Substitutions in a minibinder against the GRAM domain of a sterol 3-beta-glucosyltransferase

Target, the GRAM domain of sterol 3-beta-glucosyltransferase from Glomerella lagenarium: RFRAHFALPETEKLQATYFGHILRVLPLYGKIYISDKSFCFRSLLPGTRTKLILPLKDIENVDKEKGFRFGYSGLVVVIRGHEEIFFEFGQAEVRDDCAVTLLQ

Starting design, an 87-residue minibinder: LSHRQLLRLFVIESAVLYQFVKEDGDEEARRLLIDLYREAKRMSEEDKEILREIFEEMRKELGGEGLREIEEFEKEFWEAVKRVNNN

The site combined a strand surface, bearing target F19, H21, Y29, K31 and R42, with a loop containing L44, L45, P46 and R49. The binder's first helix laid I12, V16, L17 and F20 across the nonpolar parts, its second helix covered target F19, and binder L62 and E69 rested on target P46. Salt bridges joined binder D24 to target R42, binder D26 to target K31, and binder E23 and E69 to target R49. All structures and binding effects here were computed, and however plausible, none was measured.

The first binder mutant, L1Y+E23F+L32F, was predicted to bind far more weakly than the starting design. Originally, binder L1 grazed target R69, E23 lay against target L44 while pairing with R49, and L32 rested on target F19. The mutant could not be placed reliably, so its contacts were unknown. Lost charge or added aromatic bulk may have been responsible, but no single substitution could be blamed.

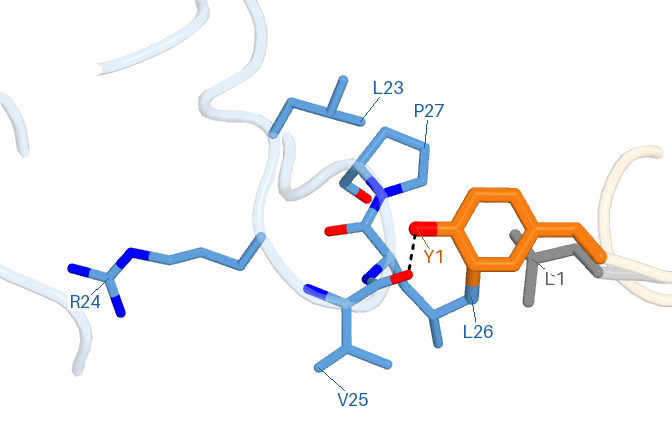
L1Y near target L23, R24, V25, L26 and P27, with the earlier binder overlaid on the new pose, the old side chain in gray, the new one in orange and target residues in blue. In every panel, a dashed line is a polar contact in that particular model; the text counts only contacts that most of the models share.

E13I was expected to make little difference. Binder E13 had lain against target H21 and Y29, whereas isoleucine kept only Y29, and a backbone hydrogen bond appeared between binder D24 and target R1. The charge at position 13 seemed dispensable, but the substitution was not kept.

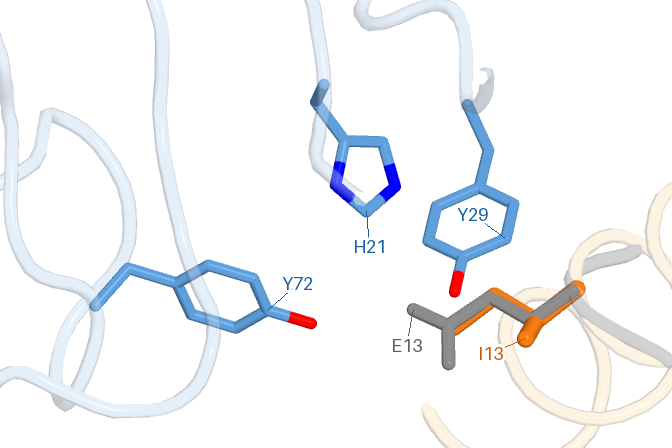
E13I with target H21, Y29 and Y72.

F20R was expected to hurt badly. Binder F20 had sat among target F19, K31, R42 and L44, where its ring could meet both hydrophobic side chains and the carbon stems of basic ones. With arginine, no dependable pose emerged. Losing the ring probably mattered, and a positive charge beside target K31 and R42 may have added to the cost.

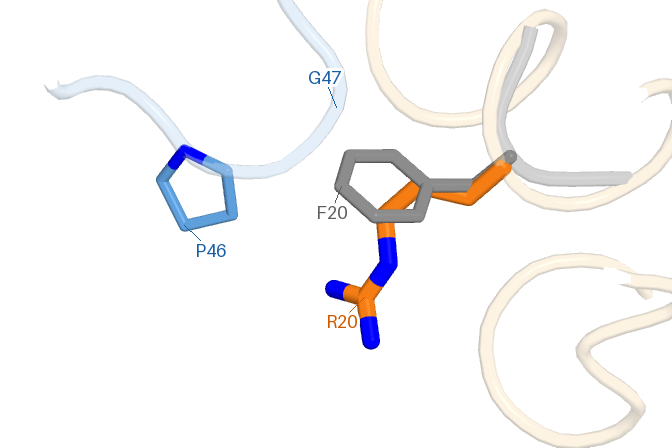
F20R near target P46 and G47, with the earlier binder overlaid on the new pose.

The mutant L9F+Q19F+D26R was predicted to bind much more weakly. In the starting design, binder L9 only brushed target H21, R69 and Y72, Q19 lay against target L44 and P46, and the loop residue D26 paired with target K31. The new arrangement was too uncertain to read. Charge reversal opposite that lysine was a plausible cause, although it was not tested alone.

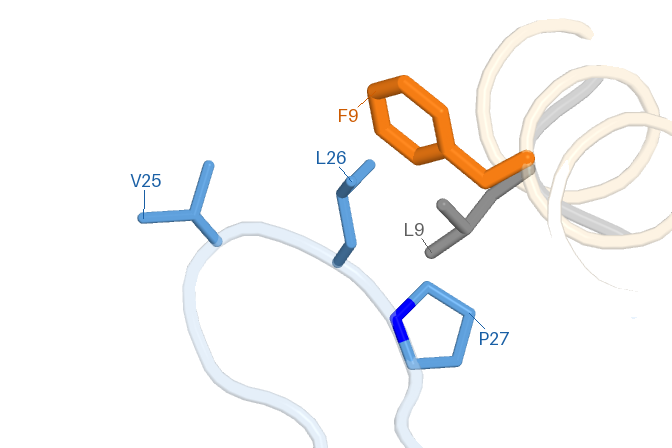
L9F near target V25, L26 and P27, with the earlier binder superposed on the new pose.

For F20A, far weaker binding was predicted. Alanine removed the ring that had spanned target F19, K31, R42 and L44, and the binder no longer had a convincing position. Since alanine introduced no charge, the loss of packing appeared sufficient to undo the interface.

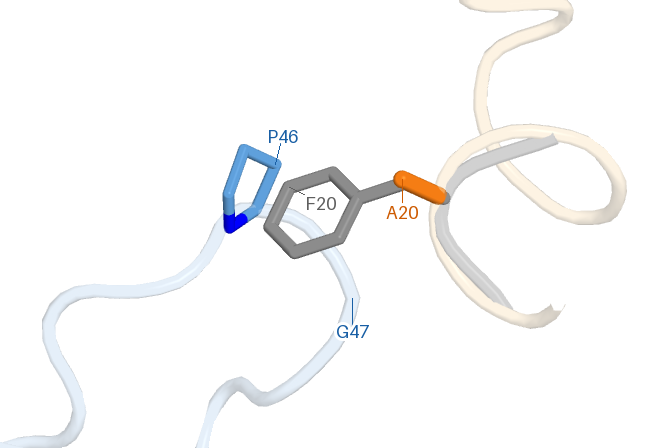
F20A near target P46 and G47, with the earlier binder superposed on the new pose.

E23Y left predicted binding about where it was. Tyrosine kept the first helix's contact with target L44 but gave up the salt bridge to R49. Elsewhere, binder L6 reached target R69, binder F20 met target S43, and binder E69 hydrogen-bonded to the backbone of target G47. These contacts, or the broad tyrosine ring itself, may have offset the lost pairing. Glutamate was retained.

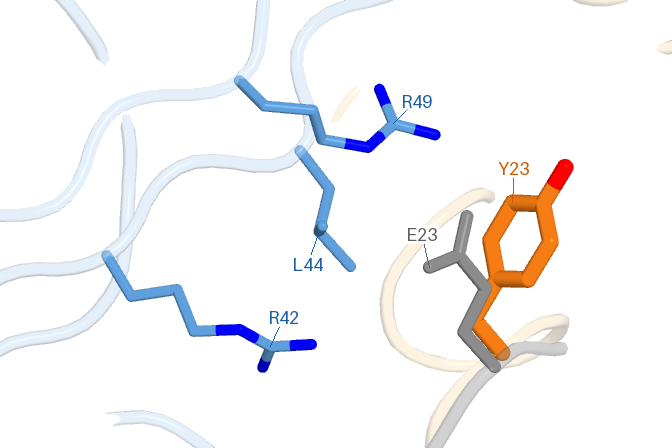
E23Y with target R42, L44 and R49.

Together, V16L+L17I+E69Q were expected to hurt severely. Binder V16 had fitted against target Y29 and L45, L17 against target F19 and Y29, and E69, on the fourth helix, against target P46 with a salt bridge to R49. No trustworthy pose replaced these contacts. The first two substitutions preserved hydrophobicity while changing size or branching, so a close steric fit may have been disturbed, but the lost charge could also have contributed.

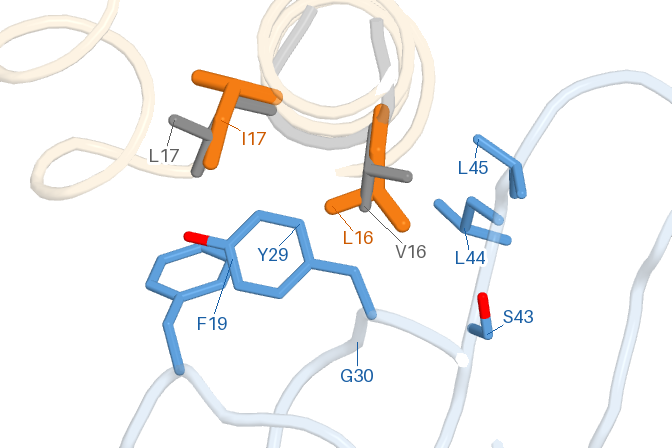
V16L and L17I with target F19, Y29, G30, S43, L44 and L45.

With D24L, the design was predicted to bind far more weakly. Binder D24, at the end of the first helix, had formed a hydrogen bond to target H5 and a salt bridge with R42. Leucine could supply neither, and the mutant's placement was uncertain. This suggested that the site needed a polar partner here.

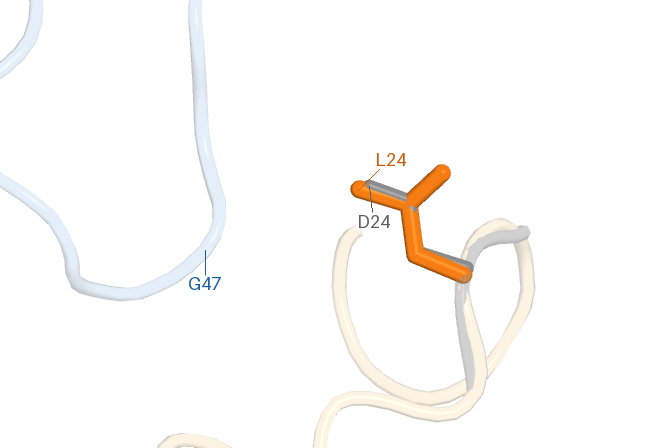
D24L near target G47, with the earlier binder overlaid on the new pose.

E23V was expected to hurt. Valine still touched target L44 but could not pair with R49, and binder A29 lost contact with target F19. A new salt bridge from binder E28 to target K31 and a hydrogen bond from binder E69 to the target G47 backbone apparently did not compensate. Because tyrosine had been tolerated, charge loss alone was an unlikely explanation. Valine's short, branched shape, which suits helices poorly, may have mattered.

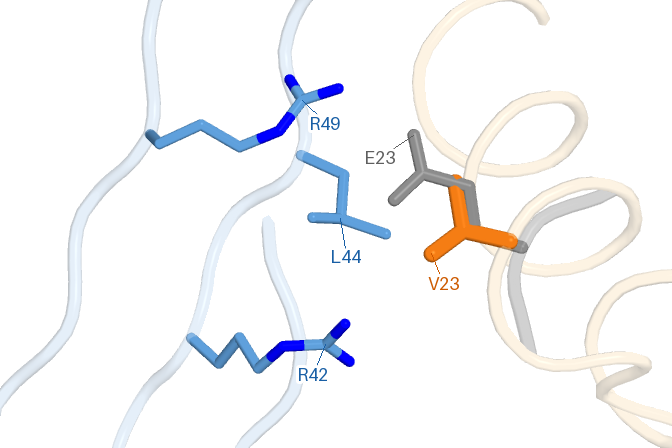
E23V with target R42, L44 and R49.

Much weaker binding was predicted for F20E. No credible pose replaced the ring's packing against target F19, K31, R42 and L44. Glutamate might in principle have paired with the basic residues there, but it fared like arginine and alanine, pointing to a need for a large nonpolar surface.

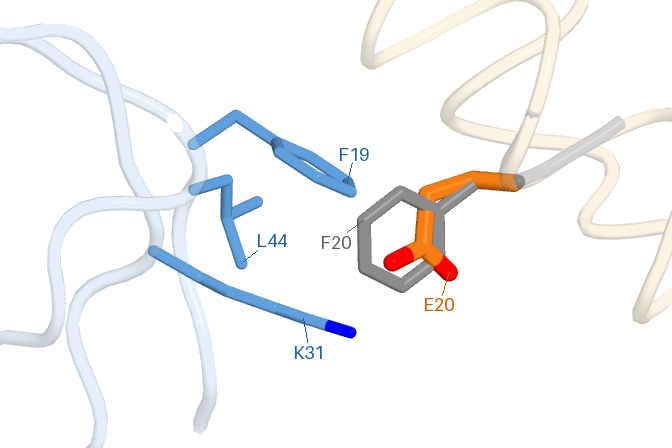
F20E near target F19, K31 and L44, with the earlier binder overlaid on the new pose.

I54V, in the third helix, was expected neither to help nor to hurt. Neither side chain made a lasting contact with the target, and the binder seemed to tolerate the smaller one. The starting design remained the best design so far.

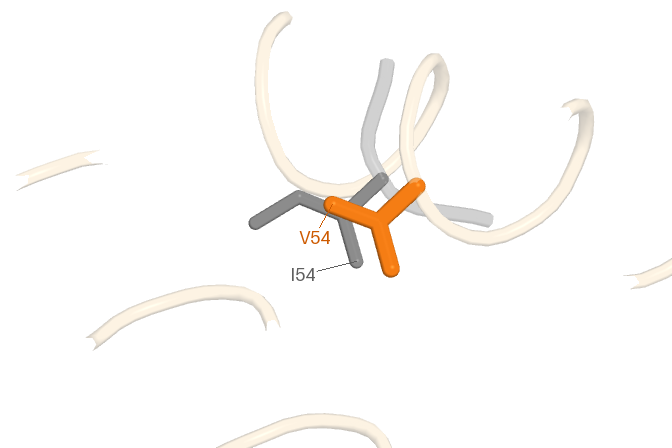
I54V, with no target residue close enough to be drawn.

The I34E mutant was predicted to bind about as tightly as the starting design and was set aside. This second-helix position had no persistent target contact before or after. A backbone hydrogen bond between binder D24 and target R1 appeared again, without evident benefit.

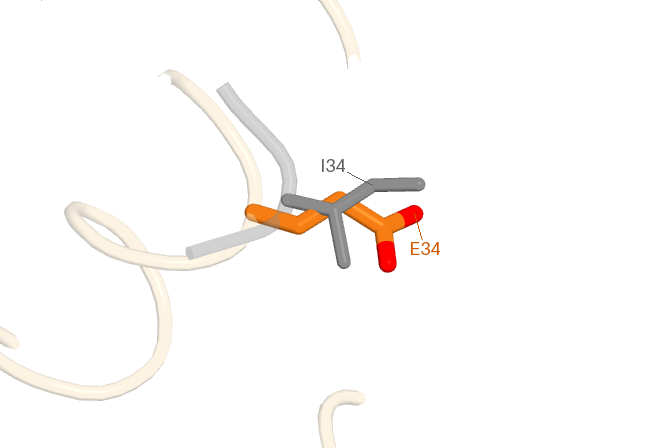
I34E, with no target residue near enough to show.

D24I was expected to hurt greatly. Isoleucine removed the carboxylate that had engaged target H5 and R42, and the complex could not be modelled with confidence. The agreement with D24L suggested that the missing polar interactions mattered more than the shape of the hydrophobic replacement.

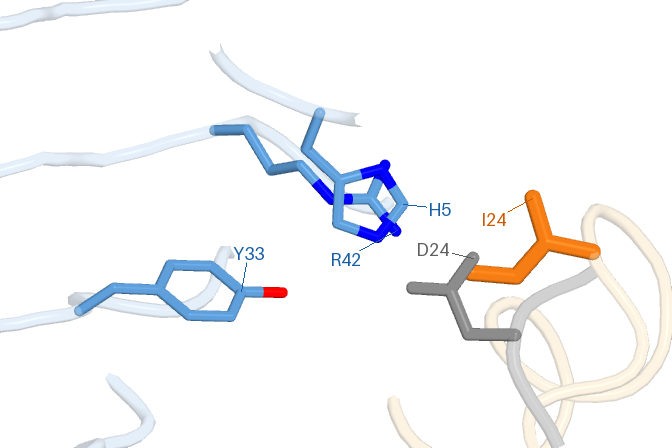
D24I with target H5, Y33 and R42.

The L32K mutant was predicted to bind more tightly and became the best design so far. From the second helix, lysine rested on target F19 as leucine had, so the contacts did not explain the gain. Its carbon chain may have preserved the packing while its charged tip faced water or interacted with the aromatic ring.

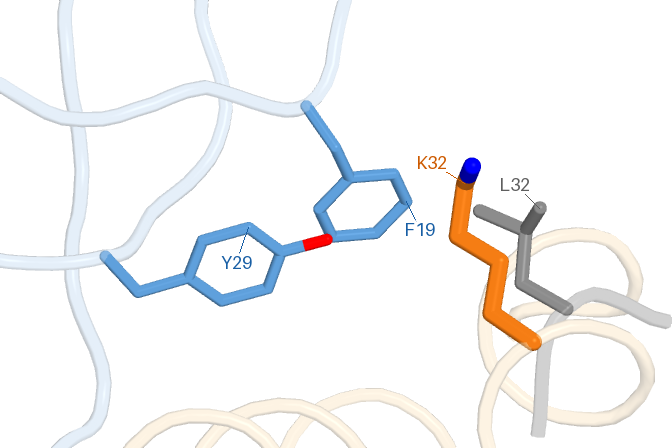
L32K with target F19 and Y29.

Added to L32K, L6E was expected to help slightly and was carried forward. Neither leucine nor glutamate at this first-helix position held a steady contact with the target. An acidic surface residue might have suited the generally basic site, but no direct interaction accounted for the change.

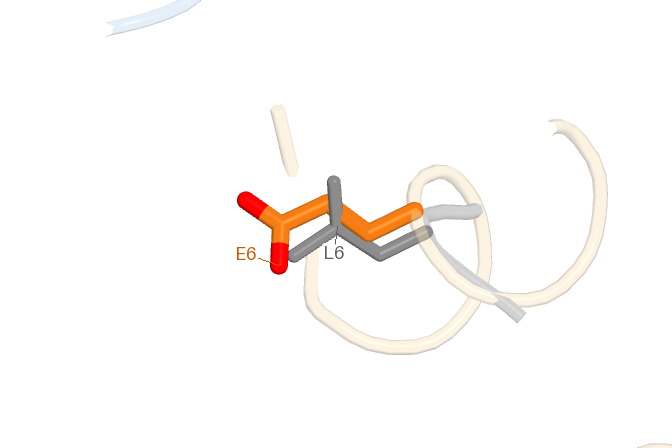
L6E, with no target residue close enough to be drawn.

On the L6E+L32K design, I12L left predicted binding essentially unchanged and was not kept. Both isomers lay against target L45. Binder E13 gained packing and a hydrogen bond with target H21, and binder A15 gained contact with target P46, so additional contacts did not necessarily mean a better design.

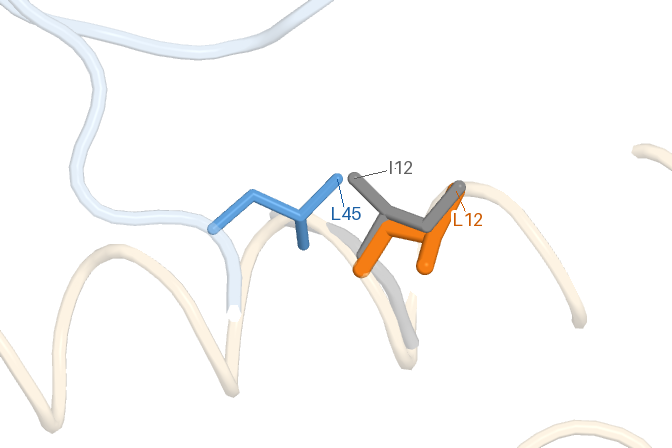
I12L with target L45.

L9F alone was predicted to bind about as tightly as the best design so far, which kept its leucine. In this background binder L9 rested on target P27 and R69, and phenylalanine did the same. Binder E13 gained a hydrogen bond to target H21, while binder L62 took over from I70 against target P46. This tolerance pointed toward Q19F or D26R in the earlier triple mutant, though the backgrounds differed.

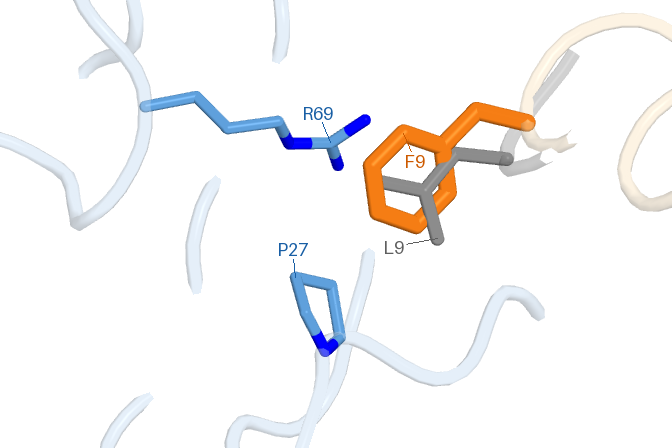
L9F with target P27 and R69.

I12E+I54V+I70L was expected to help, and all three substitutions were kept. Binder E12 still lay against target L45, presumably through its carbon stem, and V54 made no steady target contact. On the fourth helix, L70 only skimmed target P46, where I70 had packed, and binder L62 came into contact with that proline. I54V had been neutral alone in the starting design, which hinted at the other two or the combination, but the credit could not be assigned.

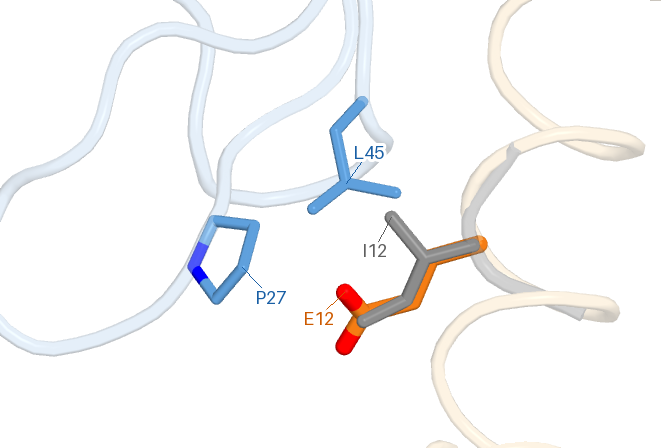
I12E with target P27 and L45.

The best design overall carried L6E+I12E+L32K+I54V+I70L. It was predicted to bind far more tightly than the start, and its interface was modelled with confidence.

Final sequence: LSHRQELRLFVEESAVLYQFVKEDGDEEARRKLIDLYREAKRMSEEDKEILREVFEEMRKELGGEGLRELEEFEKEFWEAVKRVNNN

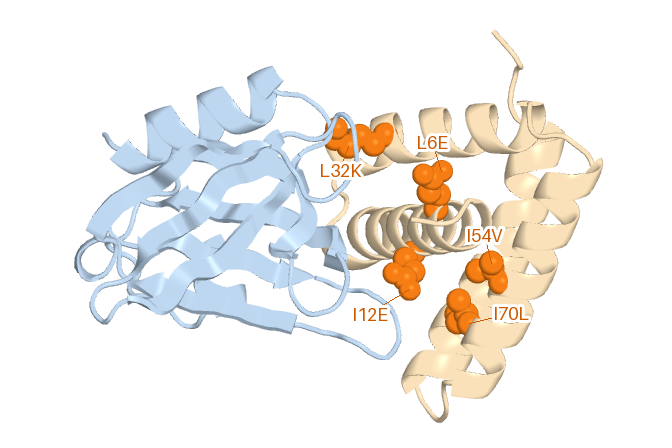
The whole final complex, with the target in pale blue, the binder in pale orange and the side chains that differ from the start as orange spheres.

The predictions favored a hydrophobic first-helix face bordered by acidic residues. The clearest preferences were for an aromatic ring at binder position 20, set among target F19, K31, R42 and L44, and aspartate at position 24, paired with target R42. Binder V16 and L17 on target Y29, Q19 on the target loop, D26 opposite target K31 and E69 opposite target R49 also seemed worth preserving, although they were changed only in combinations. Binder position 23 accepted glutamate or tyrosine, and positions 9 and 13 tolerated the nonpolar replacements tried.

Around that core, the predictions favored lysine at binder position 32 over target F19, glutamate at position 6 by a slight margin, and E12, V54 and L70 as a set. They argued against small or charged residues at position 20, aliphatic residues at 24, valine at 23, and the combinations L1Y+E23F+L32F, L9F+Q19F+D26R and V16L+L17I+E69Q.